# Designing a minibinder against SsrA-binding protein

The target was SsrA-binding protein from an Acidobacteriota bacterium, a partner of tmRNA in the rescue of stalled ribosomes.

Target sequence: MAEATAERVIATNRKAFFNYHVLERAEAGVALLGSEVKSIREGGLNFRDSFVEFRGGELYLVGCRIGPYSHGNIQNHAEERDRKLLLHKREILKLGGRATEKGLTIVPLRAYFRNGRVKLEIGLARGKQAHDKREALRRKDIERETRQAVKDRRG

Starting 72-residue minibinder: EIDVDVPVEIIKDDKYLNVFIGNPDEKDKNGKPTEYFARIPAPDAKDYKIKRVSKKKFILTLDDGTKYKLTL

The site combined the target's N-terminal stretch, M1 to V9, with a neighbouring surface bearing R14, F17, R25, R110 and Y112. Binder strands 3 and 6 initially paired with that stretch through backbone hydrogen bonds, while strands 1 and 2 met the neighbouring surface.

All structures and binding outcomes here were computed, and none was checked by experiment. Each mutant was compared with the parent, the best design up to that point.

## The paired strands and their flanks

The first mutant, T34I with A38V and K67E, was predicted to boost binding and became the parent. Binder I34 still lay against target R8, and the larger V38 reached target A4 as well as A6, perhaps improving the fit along strand 3. Binder E67 kept the lysine's contact with target M1 and backbone bond to A2. The binder moved, and its E9 lost a salt bridge to target R14.

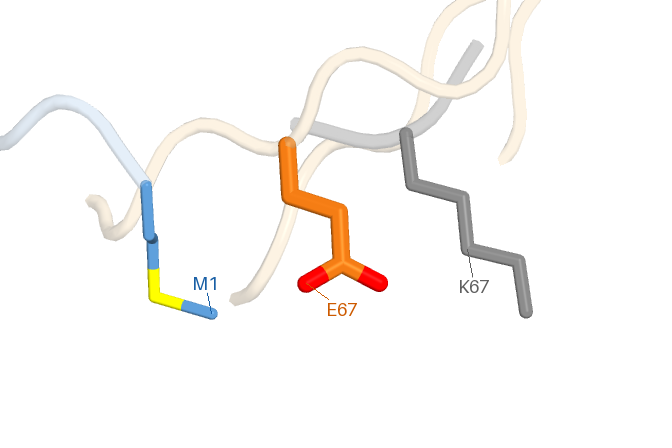
K67E beside target M1, with the old side chain gray, the new one orange and target residues blue. Throughout, dashed lines are the polar contacts of just the one model drawn; the discussion ignores those that don't recur across predictions.

With I11E, F20Y and K29R, predicted binding was reduced. Binder E11 replaced a nonpolar contact with salt bridges to target R25 and R110. Binder Y20 hydrogen-bonded to R110 but left target V9, and R29 found no lasting partner. Binder E9 lost its own bridge to R110, so the new pairs may have displaced an existing one.

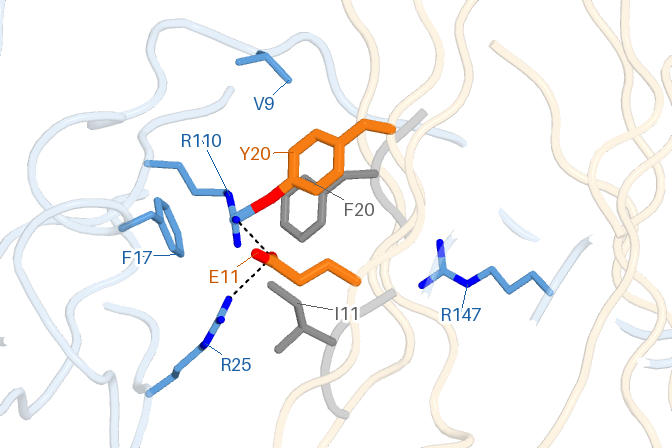
F20Y and I11E with target V9, F17, R25, R110 and R147.

Combining I34T, D44N and E67K was predicted to be severely damaging. The mutant could not be placed reliably on the target. It undid two earlier changes, at binder positions touching target R8 and M1, which suggested that at least one mattered, although D44N complicated that reading.

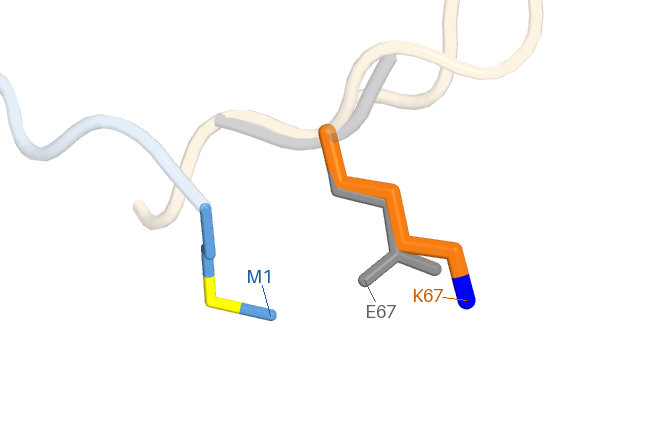
E67K near target M1, with the mutant overlaid on the parent's pose.

F20L, K29N and Y36I were predicted to diminish binding sharply, again leaving no dependable model of the complex. In the parent, binder F20 had rested on target V9 and R110, and Y36 along A6, E7 and R8, while K29 was free. Smaller aliphatic side chains may have covered these surfaces less well than the rings.

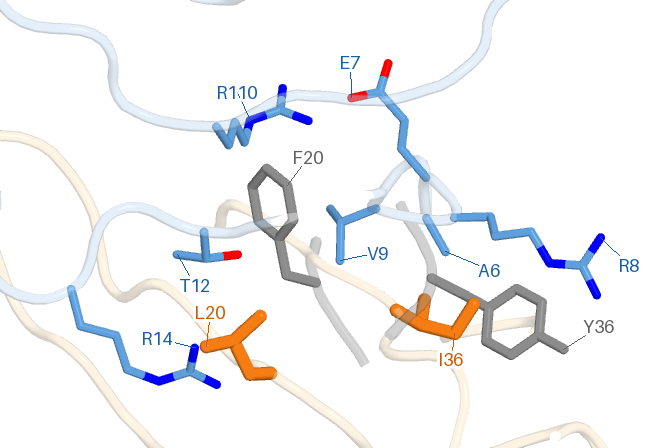
Y36I and F20L with target A6, E7, R8, V9, T12, R14 and R110.

## Binder loops and the surface around target R14

After D44N and A45V, predicted binding was greatly improved, and this mutant became the parent. Neither loop position held a steady target contact before or after, so the effect was presumably indirect. The binder resettled, its E9 trading target R110 for a salt bridge to R14 and contact with K140, and its I11 regaining target F17.

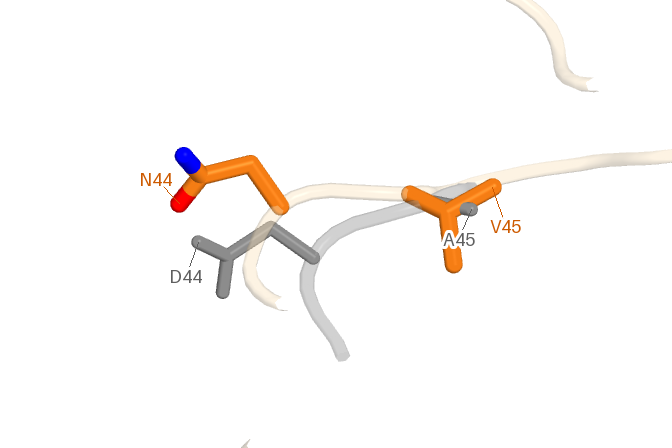
A45V and D44N, with the old binder overlaid on the new pose and no target residue near enough to draw.

The trio I10V, E35R and E67Q was predicted to be strongly damaging. Binder E35 had formed a salt bridge with target R14, a hydrogen bond with T12 and a backbone bond with V9. Now R35 paired with target A2 and Q67 with V9, so the strands had swapped partners, possibly because R14 repelled the arginine. Binder V10 lost only a marginal contact.

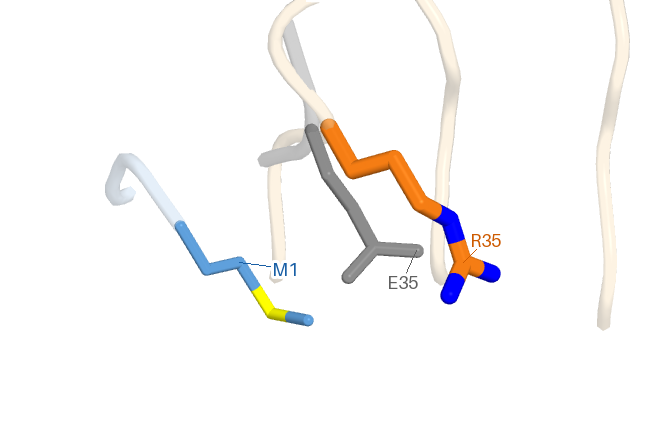
E35R with target M1, the old binder overlaid on the new pose.

For V8I, E9N and R39T, predicted binding was much reduced. Binder I8 stayed off the target, N9 merely grazed target R14, and T39 hydrogen-bonded to target R25 but lost the arginine's salt bridge to E121. These short, neutral side chains apparently could not replace the charge pairs.

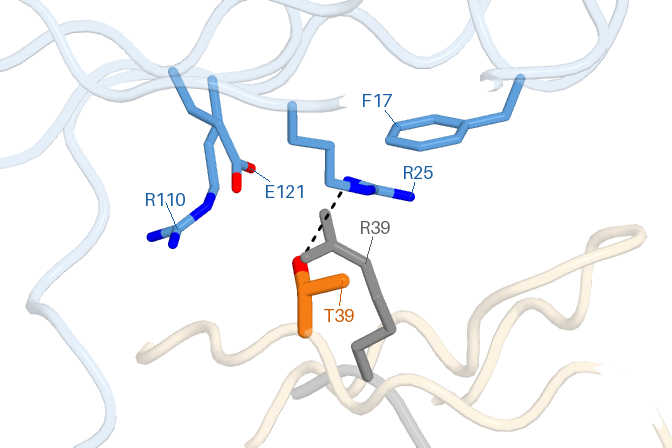
R39T with target F17, R25, R110 and E121.

D14G, K29Y and I59K left predicted binding essentially unchanged and were not kept. Binder G14 gave up a hydrogen bond to target H21, K59 lost a faint contact with M1, and Y29 lay against R41 as well as E42. These contacts were either minor or offset one another.

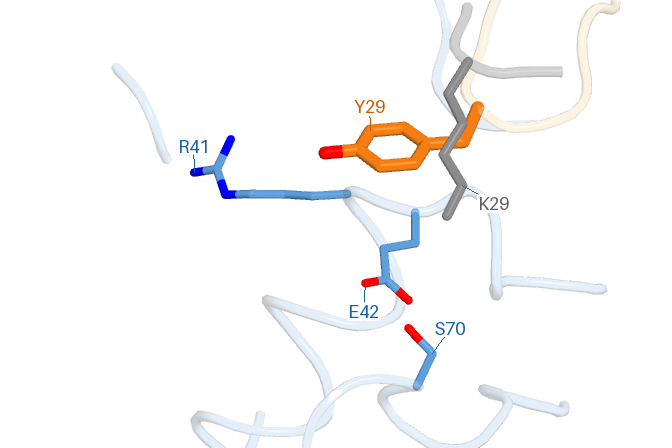
K29Y with target R41, E42 and S70.

K46E, E67D and L70Y together were predicted to diminish binding drastically, and no reliable placement emerged. Binder K46 had been free of the target, while E67 and L70 sat on strand 6, by target M1 and A4. Aspartate's poor strand propensity or tyrosine's bulk might have disturbed that pairing.

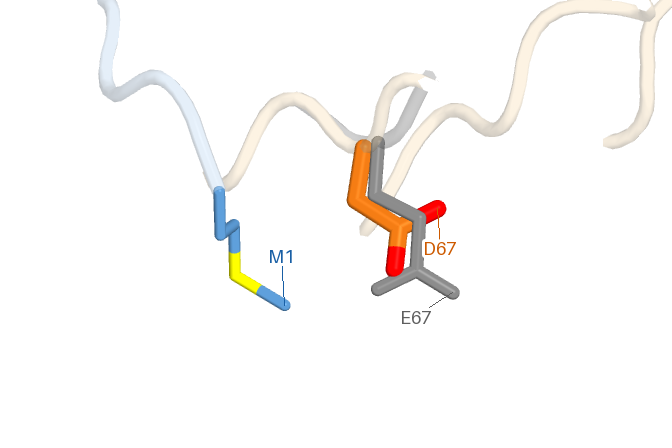
E67D near target M1, with the mutant superimposed on the parent's pose.

V8F, D14G and E67L were predicted to be tolerated, without gain, so the parent stayed. Binder F8 only brushed target R139 to D141, and G14 again lost target H21. Binder L67 preserved the contacts with target M1 and A2, suggesting that this position did not require a charge.

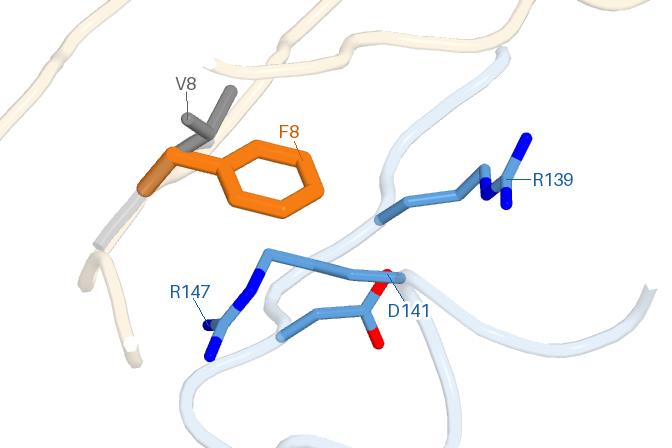
V8F with target R139, D141 and R147.

## The charged surface and strand 6

With E9D, E35V and R39S, predicted binding was sharply reduced. Binder D9 bridged to target R14 and R147 but approached the like-charged E143. Binder V35 kept the backbone bond to target V9 while losing T12 and R14, and S39 bonded to target R25 but lost E121. Strand pairing alone seemed insufficient.

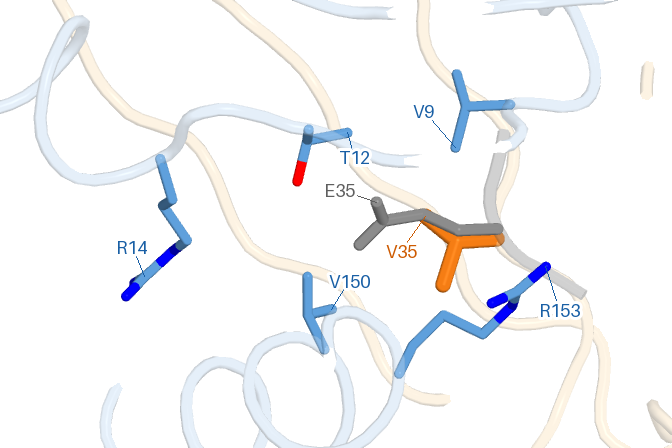
E35V with target V9, T12, R14, V150 and R153.

The pair I10W and Y68V was predicted to be highly damaging. Binder W10 lost the isoleucine's slight contact with target R139, and V68 still touched target A2. These local differences explained little, but the binder shifted and its E9 lost the salt bridge to target R14.

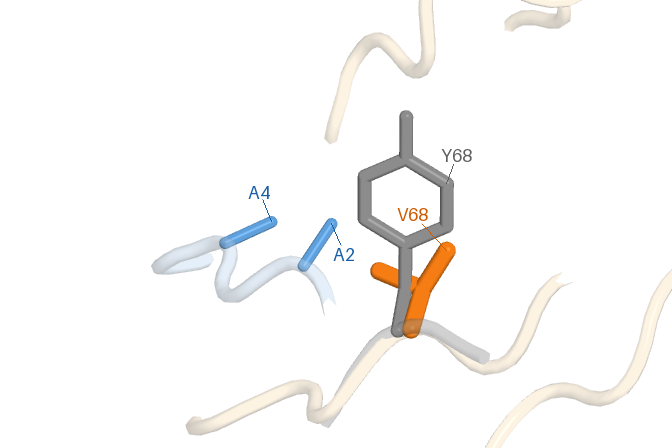
Y68V with target A2 and A4, the old binder overlaid on the new pose.

Y16H, F20Y and K69L were predicted to diminish binding greatly. The binder docked differently, with H16 leaving target R25 and Y20 leaving T12, R14 and F17. Binder L69 paired with target E7 and touched Y112, whereas the lysine's backbone had bonded to A2 and A4. Which change drove the rearrangement was unclear.

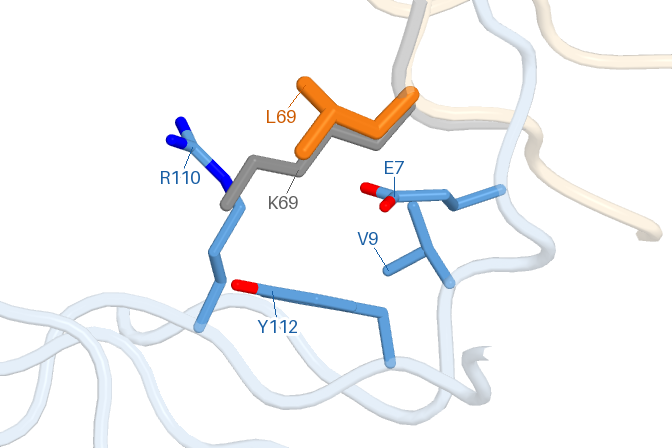
K69L with target E7, V9, R110 and Y112, the old binder overlaid on the new pose.

Introducing E9N, E35V and R39T was predicted to be very damaging. Binder V35 still paired with target V9, but N9 and T39 only skimmed target R14 and R25. The salt bridges from these positions to R14 and E121 vanished, a plausible cause of the decline.

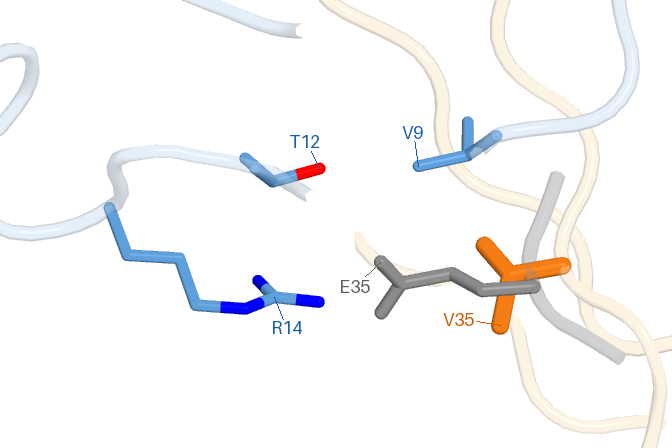
E35V with target V9, T12 and R14.

E9M with K29D was predicted to diminish binding. Binder M9 still lay against target R14 but could not pair with its charge, and D29 lost contact with target E42, perhaps through repulsion. Either loss could have contributed.

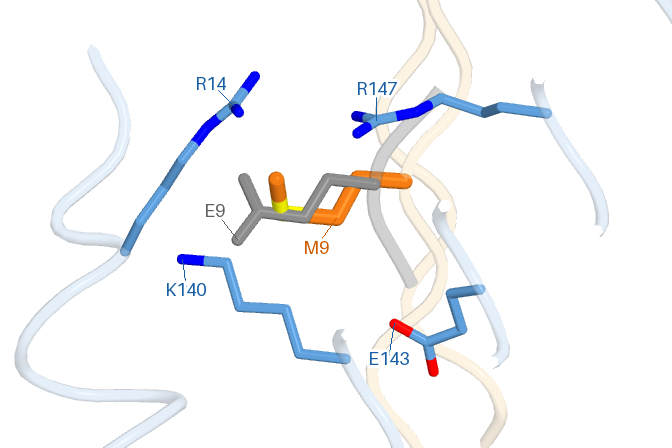
E9M with target R14, K140, E143 and R147.

## Around target T12, R110 and E143

F20Y, E35Q and V45A were predicted to be advantageous, and this mutant became the parent. Binder Y20 moved from target R14 and F17 toward V9 and hydrogen-bonded to T12 and R110. Binder Q35 kept its backbone bond to target V9 but lost T12 and R14, while A45 remained off the target. The tyrosine hydroxyl may have compensated at T12, though F20Y had also appeared in less favorable combinations.

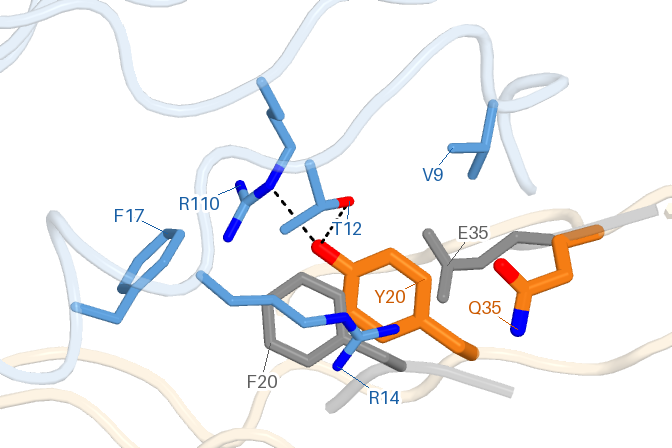
E35Q and F20Y with target V9, T12, R14, F17 and R110.

Under D5W and A45H, predicted binding was heavily reduced. Binder D5 had skimmed target R147 and Q148, whereas W5 lay against E143, and H45 newly grazed target L137. The binder shifted, perhaps to accommodate the bulk, but the contacts gave no clear explanation.

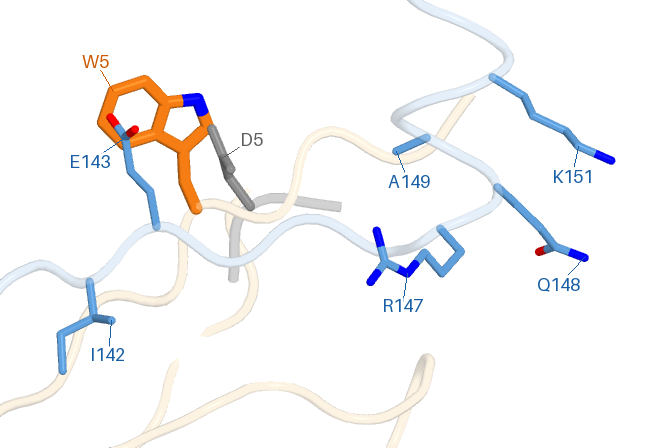
D5W with target I142, E143, R147, Q148, A149 and K151.

K12E and Y16D were predicted to diminish binding substantially. Binder K12 had formed a salt bridge with target E143, whereas E12 paired with R139. Binder D16 scarcely reached target R25, against which the tyrosine had rested. The opposite charge apparently did not make up for the missing ring, though the charge reversal at binder position 12 could equally have been responsible.

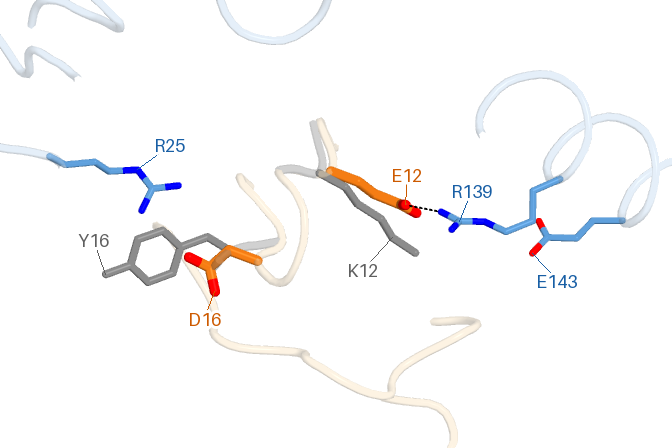
K12E and Y16D with target R25, R139 and E143.

## What this target wants

The best design carried F20Y, T34I, E35Q, A38V, D44N and K67E. Its interface was modelled with confidence, and predicted binding was greatly improved over the start.

Final sequence: EIDVDVPVEIIKDDKYLNVYIGNPDEKDKNGKPIQYFVRIPAPNAKDYKIKRVSKKKFILTLDDGTEYKLTL

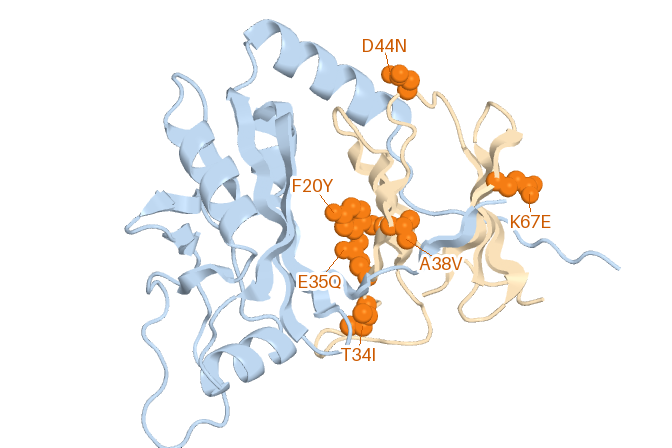
The final complex, with the target pale blue, the binder pale orange and side chains differing from the start as orange spheres.

The predictions favored backbone pairing with the target's N-terminal stretch: binder positions 35 and 37 with target V9 and E7, and 67, 69 and 71 with A2, A4 and A6. Nonpolar and aromatic side chains accompanied it, with binder I34, Y36 and F37 covering target A6 to V9.

Beside those strands, they favored glutamate at binder position 9 for target R14, lysine at 12 for E143 and arginine at 39 for E121, despite nearby target arginines. Binder I11 suited target F17, Y16 suited R25, and Y20 could bond to T12 and R110. Binder position 35 accepted glutamate or glutamine, and 67 glutamate or leucine.

The predictions disfavored mutants that removed the charge at binder position 9, shortened R39, placed arginine or valine at 35, or replaced the rings at 16, 20, 36 or 68 with smaller side chains. Every mutant carried several changes, so these preferences remained inferences from combinations.